# Editing a minibinder against a SecC motif-containing protein

Our target was the SecC motif-containing protein from Thiomicrospira.

Target sequence: MNPNTATTPEELMRSRYAAFERKDFDYLVMTETNPEPMDADTKVWLASLTWCRLEIISAQGQQVEFNAYHLEQGVPYCLHERSDFVQNAQGQWLYDKGEVERIKLTIGRNDPCICQSGKKFKKCCGA

Starting binder: QKPNRYSVEEAPNSAFALLFLRFASEITIDSEEDIKTIKELLSLLKKGKRKEFLKVLKKFKKKKQ

Folding the sequences together gives this model.
Amino acid sequence: MNPNTATTPEELMRSRYAAFERKDFDYLVMTETNPEPMDADTKVWLASLTWCRLEIISAQGQQVEFNAYHLEQGVPYCLHERSDFVQNAQGQWLYDKGEVERIKLTIGRNDPCICQSGKKFKKCCGA
Amino acid sequence: QKPNRYSVEEAPNSAFALLFLRFASEITIDSEEDIKTIKELLSLLKKGKRKEFLKVLKKFKKKKQ
């Protein structure tokens, strides 16, 4: 289990994105204000996603706004969120809540990949 | 017609917000009953009632087959 060592809301958010990428769902649960075990079906679905890129739009006070690009069954999406963070009694940063939006993207096979590798989508994340 | 964009306010759990938004992007809303079910799912999500959310979601997906 990776420990929560975040010193800012942005650091916590980046660590949670990394946890989505490596499928460390226990870390996601542990970094929420009200941690509860995640059911197996939700873990299977989340594990089926491919996370391509994180883009921080702003990080101010206790809020982080970001885009997290991912694929579901080869279809590209953007997860846009304004997330609020709080500190517990030990001073650890935790995810509190978010305004979450999921946008289906239109990306041609020969367009630049959303991960910004410089490769065409069909030869990178869309392979 | 399906919008390309769906959103949830004040979601206390990112994973379940994603699950709801996935569901919303996959269905066609055909009736007032569908709207009520979507509002119920959103309420359960905001309250963090994960088991109840999943039960309602599974039942609704079967109805839409």
């Amino acid at each position: 289990m990776n420990p929560n060592t975040a010193t800012t809301p942005e650091e916590l958010m980046r660590s949670r994105y990394a946890a989505f990428e490596r499928k460390d769902f226990d870390y996601l649960v542990m970094t929420e204000t009200n941690p509860e075990p995640m059911d197996a079906d939700t873990k299977v679905w989340l594990a089926s996603l491919t996370w391509c890129r994180l883009e921080i739009i702003s990080a101010q006070g206790q809020q982080v706004e970001f885009n997290a690009y991912h694929l579901e069954q080869g279809v590209p999406y953007c997860l846009h969120e304004r997330s609020d963070f709080v500190q517990n009694a030990q001073g650890q940063w935790l995810y509190d809540k978010g305004e979450v939006e999921r946008i289906k993207l239109t990306i041609g096979r020969n367009d630049p990949c959303i991960c910004q590798s410089g490769k065409k989508f069909k030869k990178c994340c869309g392979a | 017609q399906k919008p390309n964009r769906y959103s949830v306010e004040e979601a206390p759990n990112s994973a379940f917000a994603l699950l709801f938004l996935r569901f919303a992007s996959e269905i066609t809303i055909d009736s007032e009953e569908d709207i009520k079910t979507i509002k119920e799912l959103l309420s359960l999500l905001k309250k963090g009632k994960r088991k109840e959310f999943l039960k309602v979601l599974k039942k609704f997906k079967k109805k839409k087959q």

The structures and binding effects described here, however plausible, were computed rather than measured.

## 1. N4K/L18Q/K58N

We began with edits to binder N4 in a loop, L18 in the first helix and K58 in the third. The starting design, our first reference, had no reliable placement on the target, so their original contacts were unknown.

Predicted binding was reduced. This candidate could not be placed reliably either, which left no structural explanation, and the edits were dropped.

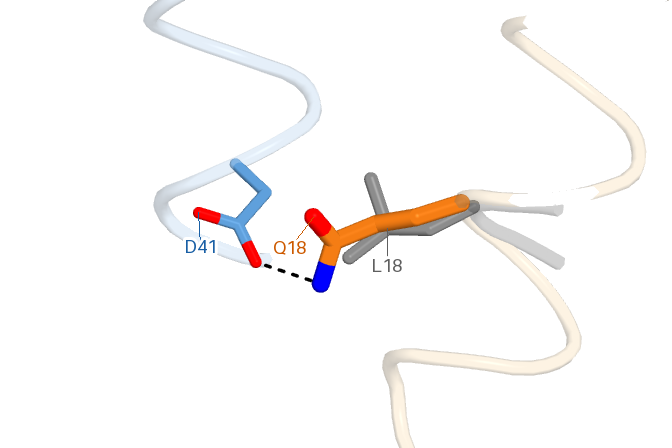
L18Q near target D41, with the old binder laid onto the new pose, the old side chain gray, the new one orange and the target blue. Throughout, dashed lines are the polar contacts of just the one model drawn; the text follows the consensus of the predictions, so the two can differ.

## 2. E10G/R22H

Next, binder E10 in the strand became glycine, and R22 in the first helix became histidine. Again, we had no dependable contacts for the old residues.

Computed binding went up, and a defined complex emerged. G10 formed a backbone hydrogen bond with target G98, while H22 lay against target W45 and E72, hydrogen-bonding to the latter. Glycine may have eased the pairing of the strands, and histidine may have suited the tryptophan's flat surface, though neither edit was tested alone. This candidate became the reference.

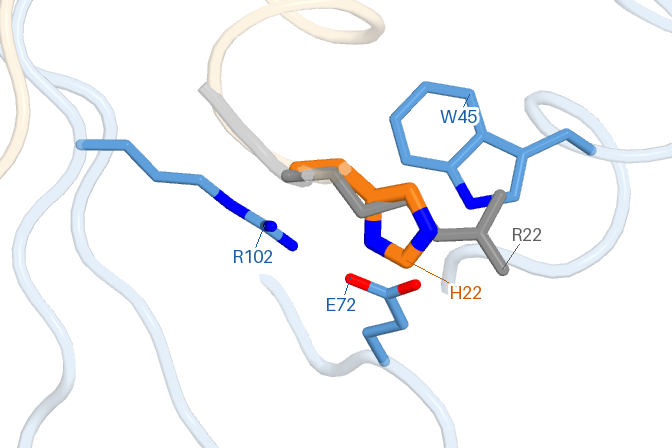
R22H with target W45, E72 and R102.

## 3. R5Y/Y6Q

Both of these edits fell in the binder's strand. R5 had rested against target E101 and I103, forming a salt bridge with E101, and Y6 had paired its backbone with target R102.

Predicted binding was essentially unchanged. Y5 found no lasting partner, Q6 kept the backbone bond, and binder N4 lost its backbone bond to target K104. This end of the strand seemed forgiving, but the reference stayed.

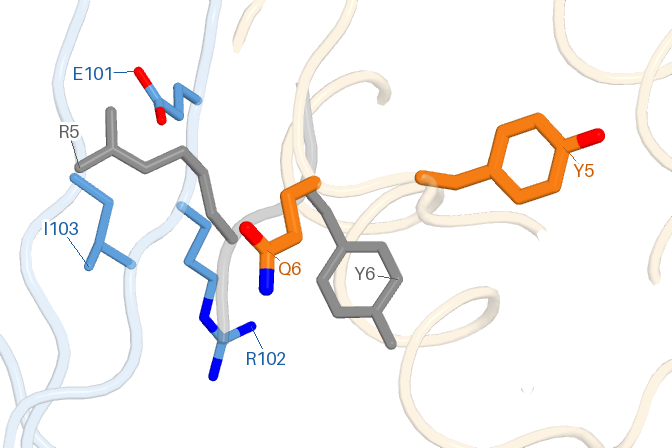
R5Y and Y6Q beside target E101, R102 and I103.

## 4. N4S/L21A

Here two binder side chains were shortened. N4 had made that backbone bond to target K104, and L21, in the first helix, had covered target V100, E101 and R102.

The candidate was predicted to bind far worse, and its position became uncertain. Since the bond from N4 had just appeared dispensable, losing leucine's nonpolar bulk against the target strand was the likelier cause, although the edits were not separated.

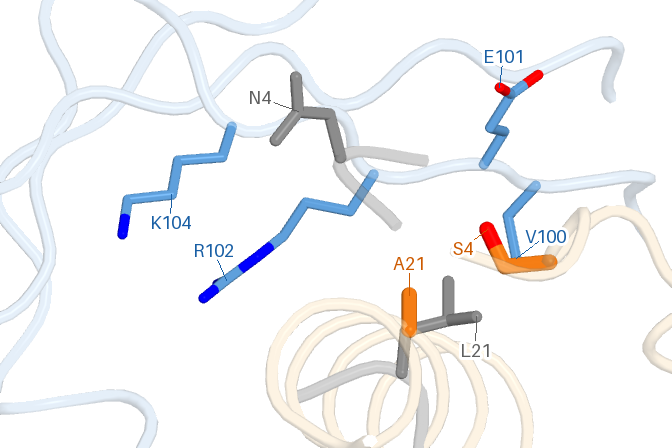
N4S and L21A with target V100, E101, R102 and K104.

## 5. R5F/A17F/L19F

What about phenylalanine at three binder positions? R5 had touched target E101 and I103, while in the first helix A17 had met target V100 and L19 had met target W45.

Computed binding went down, with no trustworthy arrangement of the chains. Position 5 had already accepted an aromatic ring, so crowding beneath the helix was a reasonable guess.

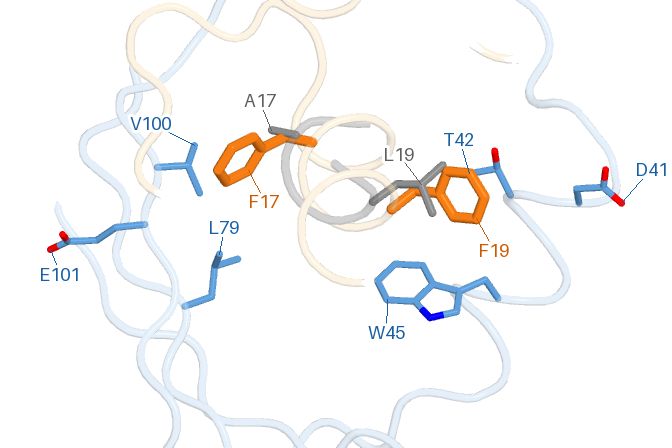
A17F and L19F among target T42, W45, L79 and V100.

## 6. P12V/S14L

Binder P12, in the loop after the strand, had only grazed target Y95, D96 and K97. S14, early in the first helix, had hydrogen-bonded to target R16 and leaned on Y95.

The pair was predicted to be tolerated, with no clear gain, and was not kept. V12 remained marginal, while L14 gave up the hydrogen bond and nestled against target F20, Y95 and V100. Nonpolar contact perhaps made up for the lost polar one.

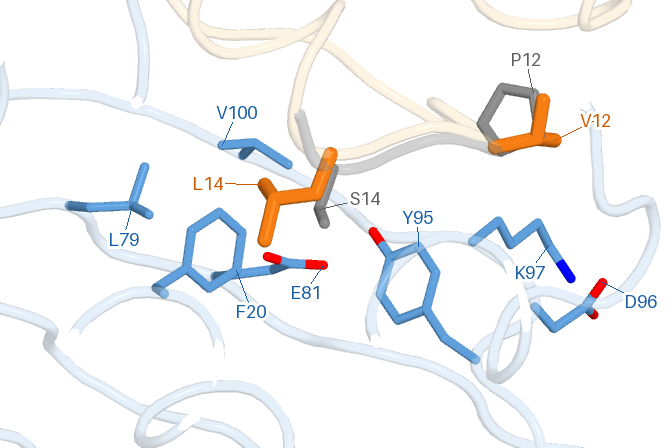
P12V and S14L with target F20, Y95, D96, K97 and V100.

## 7. N13L/L18M

In that same binder loop, N13 had hydrogen-bonded to target E32. In the helix, L18 had sat against the rings of target W45 and W51.

Replacing both was expected to reduce affinity sharply. No dependable complex remained to inspect, but leucine could not have supplied asparagine's side-chain hydrogen bond, and the more flexible methionine may have fitted the tryptophans less well.

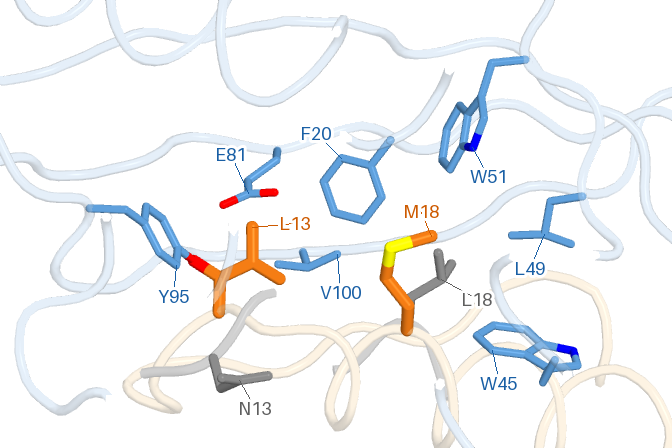
N13L and L18M with target F20, W45, W51 and Y95.

## 8. N13L

This candidate isolated the loop edit, removing only the binder amide that had bonded to target E32.

On its own, N13L was predicted to be damaging, and the binder's placement was again unclear. That suggested a real role for asparagine's polar contact. The loss was smaller than with the pair, so L18M had probably added harm of its own.

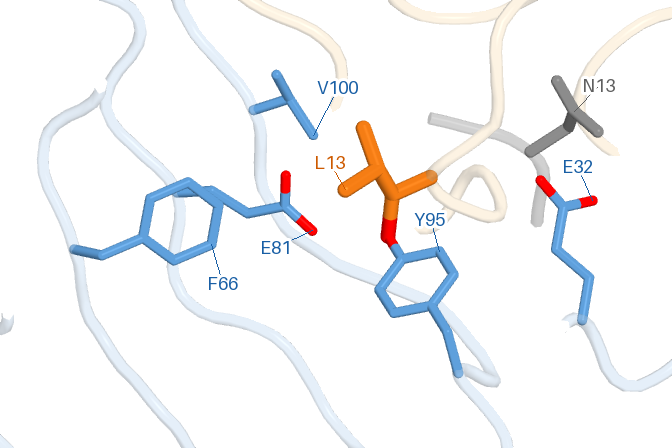
N13L with target E32, F66, E81 and Y95.

## 9. N13K/L21Y

Now lysine replaced binder N13, the partner of target E32, and tyrosine replaced L21, which had lain across target V100, E101 and R102.

Predicted binding was reduced, and no convincing pose emerged. You might have expected lysine to suit a glutamate, but its longer reach could have spoiled the geometry. Equally, tyrosine could have been too bulky against the target strand.

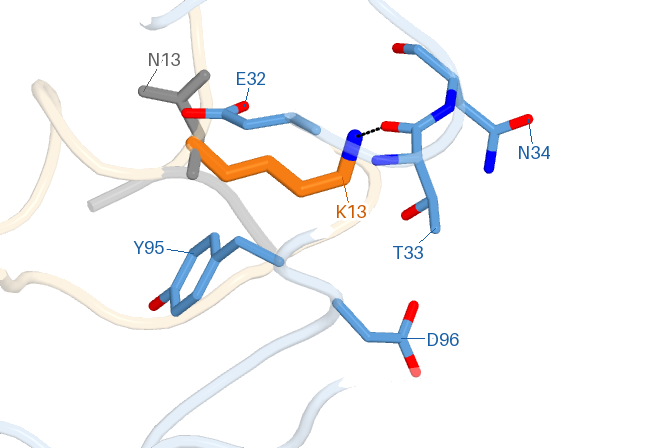
N13K near target E32, T33, N34 and D96.

## 10. K58D

Over in the third helix, binder K58 had formed a salt bridge with target D41. This edit reversed its charge.

Computed binding stayed about level, and the reference was retained. D58 made no persistent contact with the target, so the bridge had apparently contributed little, as is common for charge pairs exposed to water.

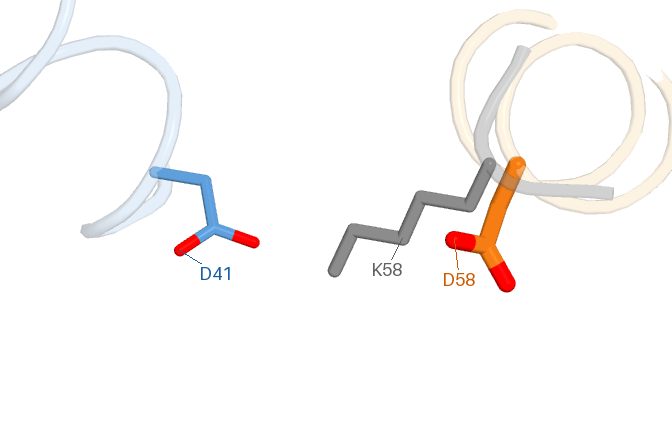
K58D and target D41.

## 11. L18R/L21R

Back in the binder's first helix, two leucines became arginines. L18 had touched target W45 and W51, and L21 the target stretch from V100 to R102.

Predicted binding fell steeply, and the binder had no settled position. A likely reason was the cost of burying charged groups where nonpolar side chains had sat, perhaps compounded by repulsion from target R102.

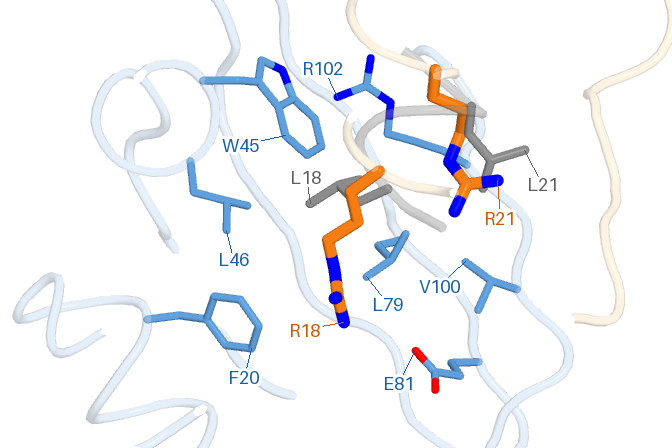
L18R and L21R among target F20, W45, E81, V100 and R102.

## 12. E9L/K58Q

Binder E9, in the strand, had rested against target E99 despite their like charges, and K58 had paired with target D41. Both edits removed a charge.

This candidate was predicted to bind worse and lacked a reliable pose. Because position 58 had tolerated even a charge reversal, suspicion fell on E9L, but the contacts did not explain the loss.

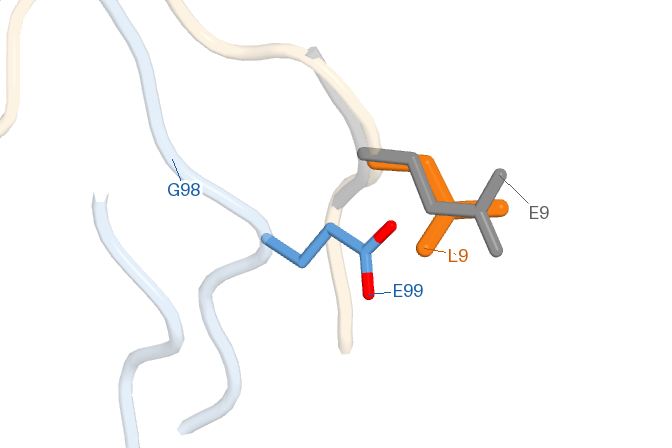
E9L beside target G98 and E99.

## 13. N4L/N13S/L18F

These edits reached across the binder. N4 had bonded through its backbone to target K104, N13 had hydrogen-bonded to target E32, and L18 had contacted target W45 and W51.

Together they were expected to reduce affinity, and the complex became ill defined. Serine may have been too short to reach E32, in keeping with the other losses involving position 13. That left the effect of phenylalanine at 18 unresolved.

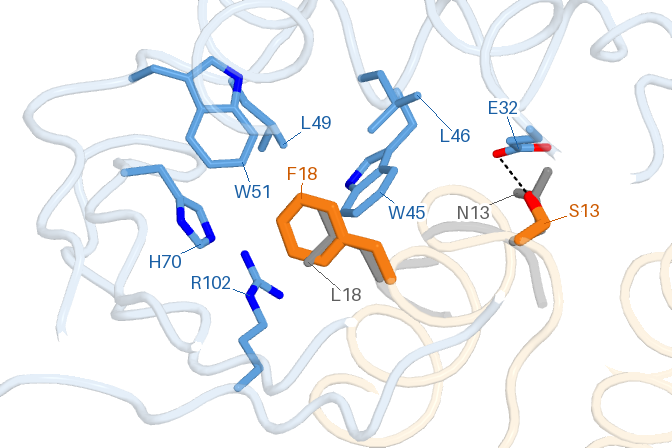
N13S and L18F with target E32, W45, L46 and W51.

## 14. S14Q/L18Y

Here two side chains on one face of the binder's first helix grew larger. S14 had contacted target R16 and Y95, and L18 target W45 and W51.

Predicted binding was greatly improved. Q14 kept serine's partners, reached target F20, and added a hydrogen bond to E81 and a backbone hydrogen bond with E32. Y18 retained the tryptophans, extended to target F20, L79 and V100, and also hydrogen-bonded to E81. Elsewhere, binder S25 gained a hydrogen bond to target R102, while A17 lost touch with target V100, and L21 with target E101.

Both new side chains seemed suited to a largely nonpolar pocket containing a glutamate, since they offered bulk tipped with a hydrogen-bond donor. The credit belonged to the pair, which entered the reference.

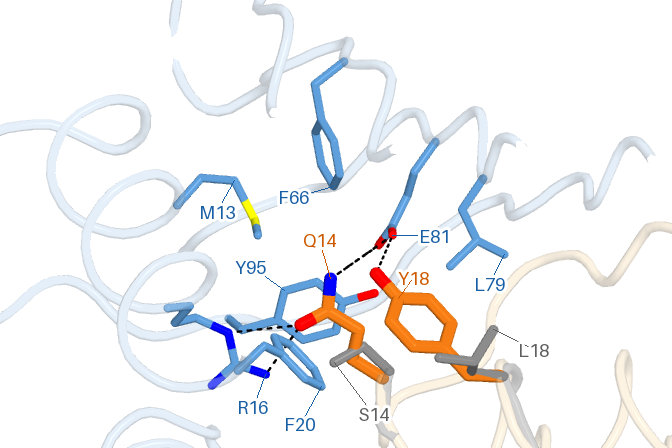
S14Q and L18Y with target R16, F20, L79, E81 and Y95.

## 15. S7K

In the binder's strand, S7 had lain against target E101. Lysine brought greater length and a positive charge.

The edit was predicted to be advantageous and was carried forward. K7 touched both target E99 and E101 and formed a salt bridge with E99, so charge complementarity was a plausible explanation.

Other contacts shifted too. Binder L21 regained target E101, Q14 settled against target E81, and H22 hydrogen-bonded to target W45. Meanwhile, binder N4 and Y6 lost their backbone bonds, and E9 its contact with target E99.

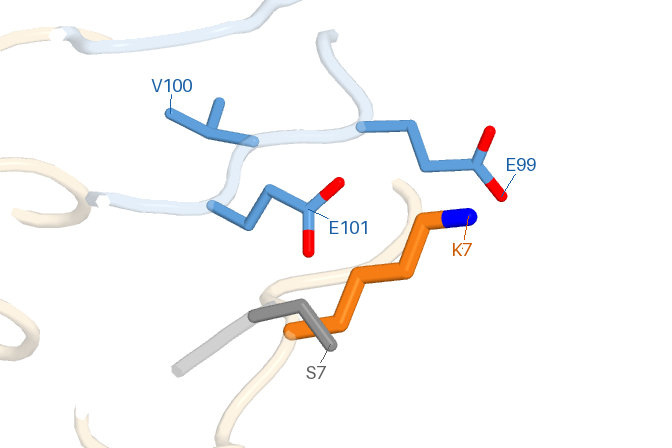
S7K alongside target E99, V100 and E101.

## 16. P12K/A15D/S25L

Binder P12 had only skimmed target E32 and the stretch from Y95 to K97. In the first helix, A15 had brushed target E32, M38, W45 and L46, and S25 had hydrogen-bonded to target R102.

Computed binding went up, making this the reference. K12 formed a salt bridge with target D96 and hydrogen-bonded to its backbone. D15 met target M38 and T42, although it sat near the like-charged E32. L25 traded the hydrogen bond for packing against target Y77 and R102. The backbone bonds of binder N4 and Y6 returned and V8 leaned on target V100, while the newest contacts of Q14 and H22 disappeared.

Firmer contacts may have outweighed the repulsion at D15, but no single edit could be credited.

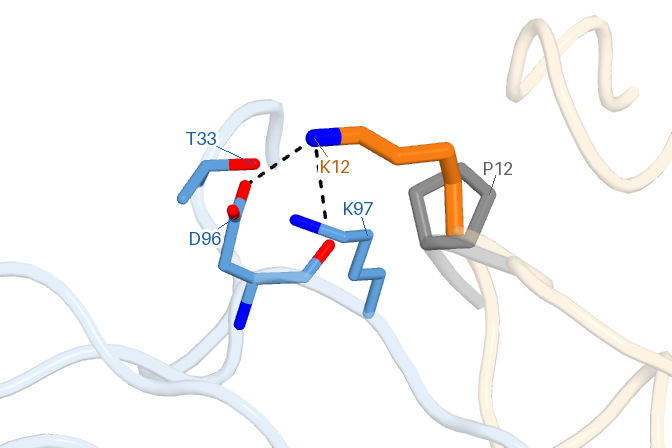
P12K near target T33, D96 and K97.

## What this target wanted from a binder

The best design was candidate 16, which carried S7K/E10G/P12K/S14Q/A15D/L18Y/R22H/S25L. It had a confidently modelled interface and was predicted to bind far better than the start.

Final binder: QKPNRYKVEGAKNQDFAYLFLHFALEITIDSEEDIKTIKELLSLLKKGKRKEFLKVLKKFKKKKQ

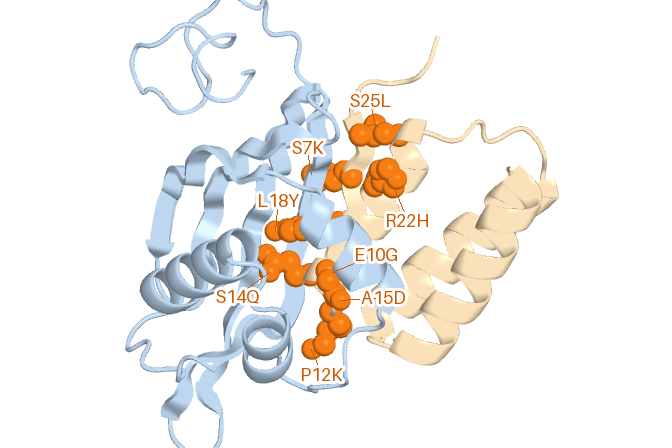
The whole final complex, with the target pale blue, the binder pale orange and the side chains that differ from the start as orange spheres.

So what did the predictions favor? One element was a binder strand paired backbone to backbone with the target between G98 and K104. Glycine at binder position 10 accompanied that pairing, and lysines at 7 and 12 complemented target E99 and D96.

The other was a helix covering the target's aromatic surface while satisfying its polar groups. The favored combination had glutamine at 14 and tyrosine at 18, both bonded to target E81, with histidine at 22 against target W45 and E72. Leucines at 19, 21 and 25 supplied nonpolar packing, and just before the helix, asparagine at 13 held target E32.

Binder positions 5, 6 and 58 appeared more permissive. The predictions argued most directly against replacing N13 and, from combined edits only, against putting arginines at 18 and 21, shrinking or enlarging L21, or crowding 17 and 19 with phenylalanines.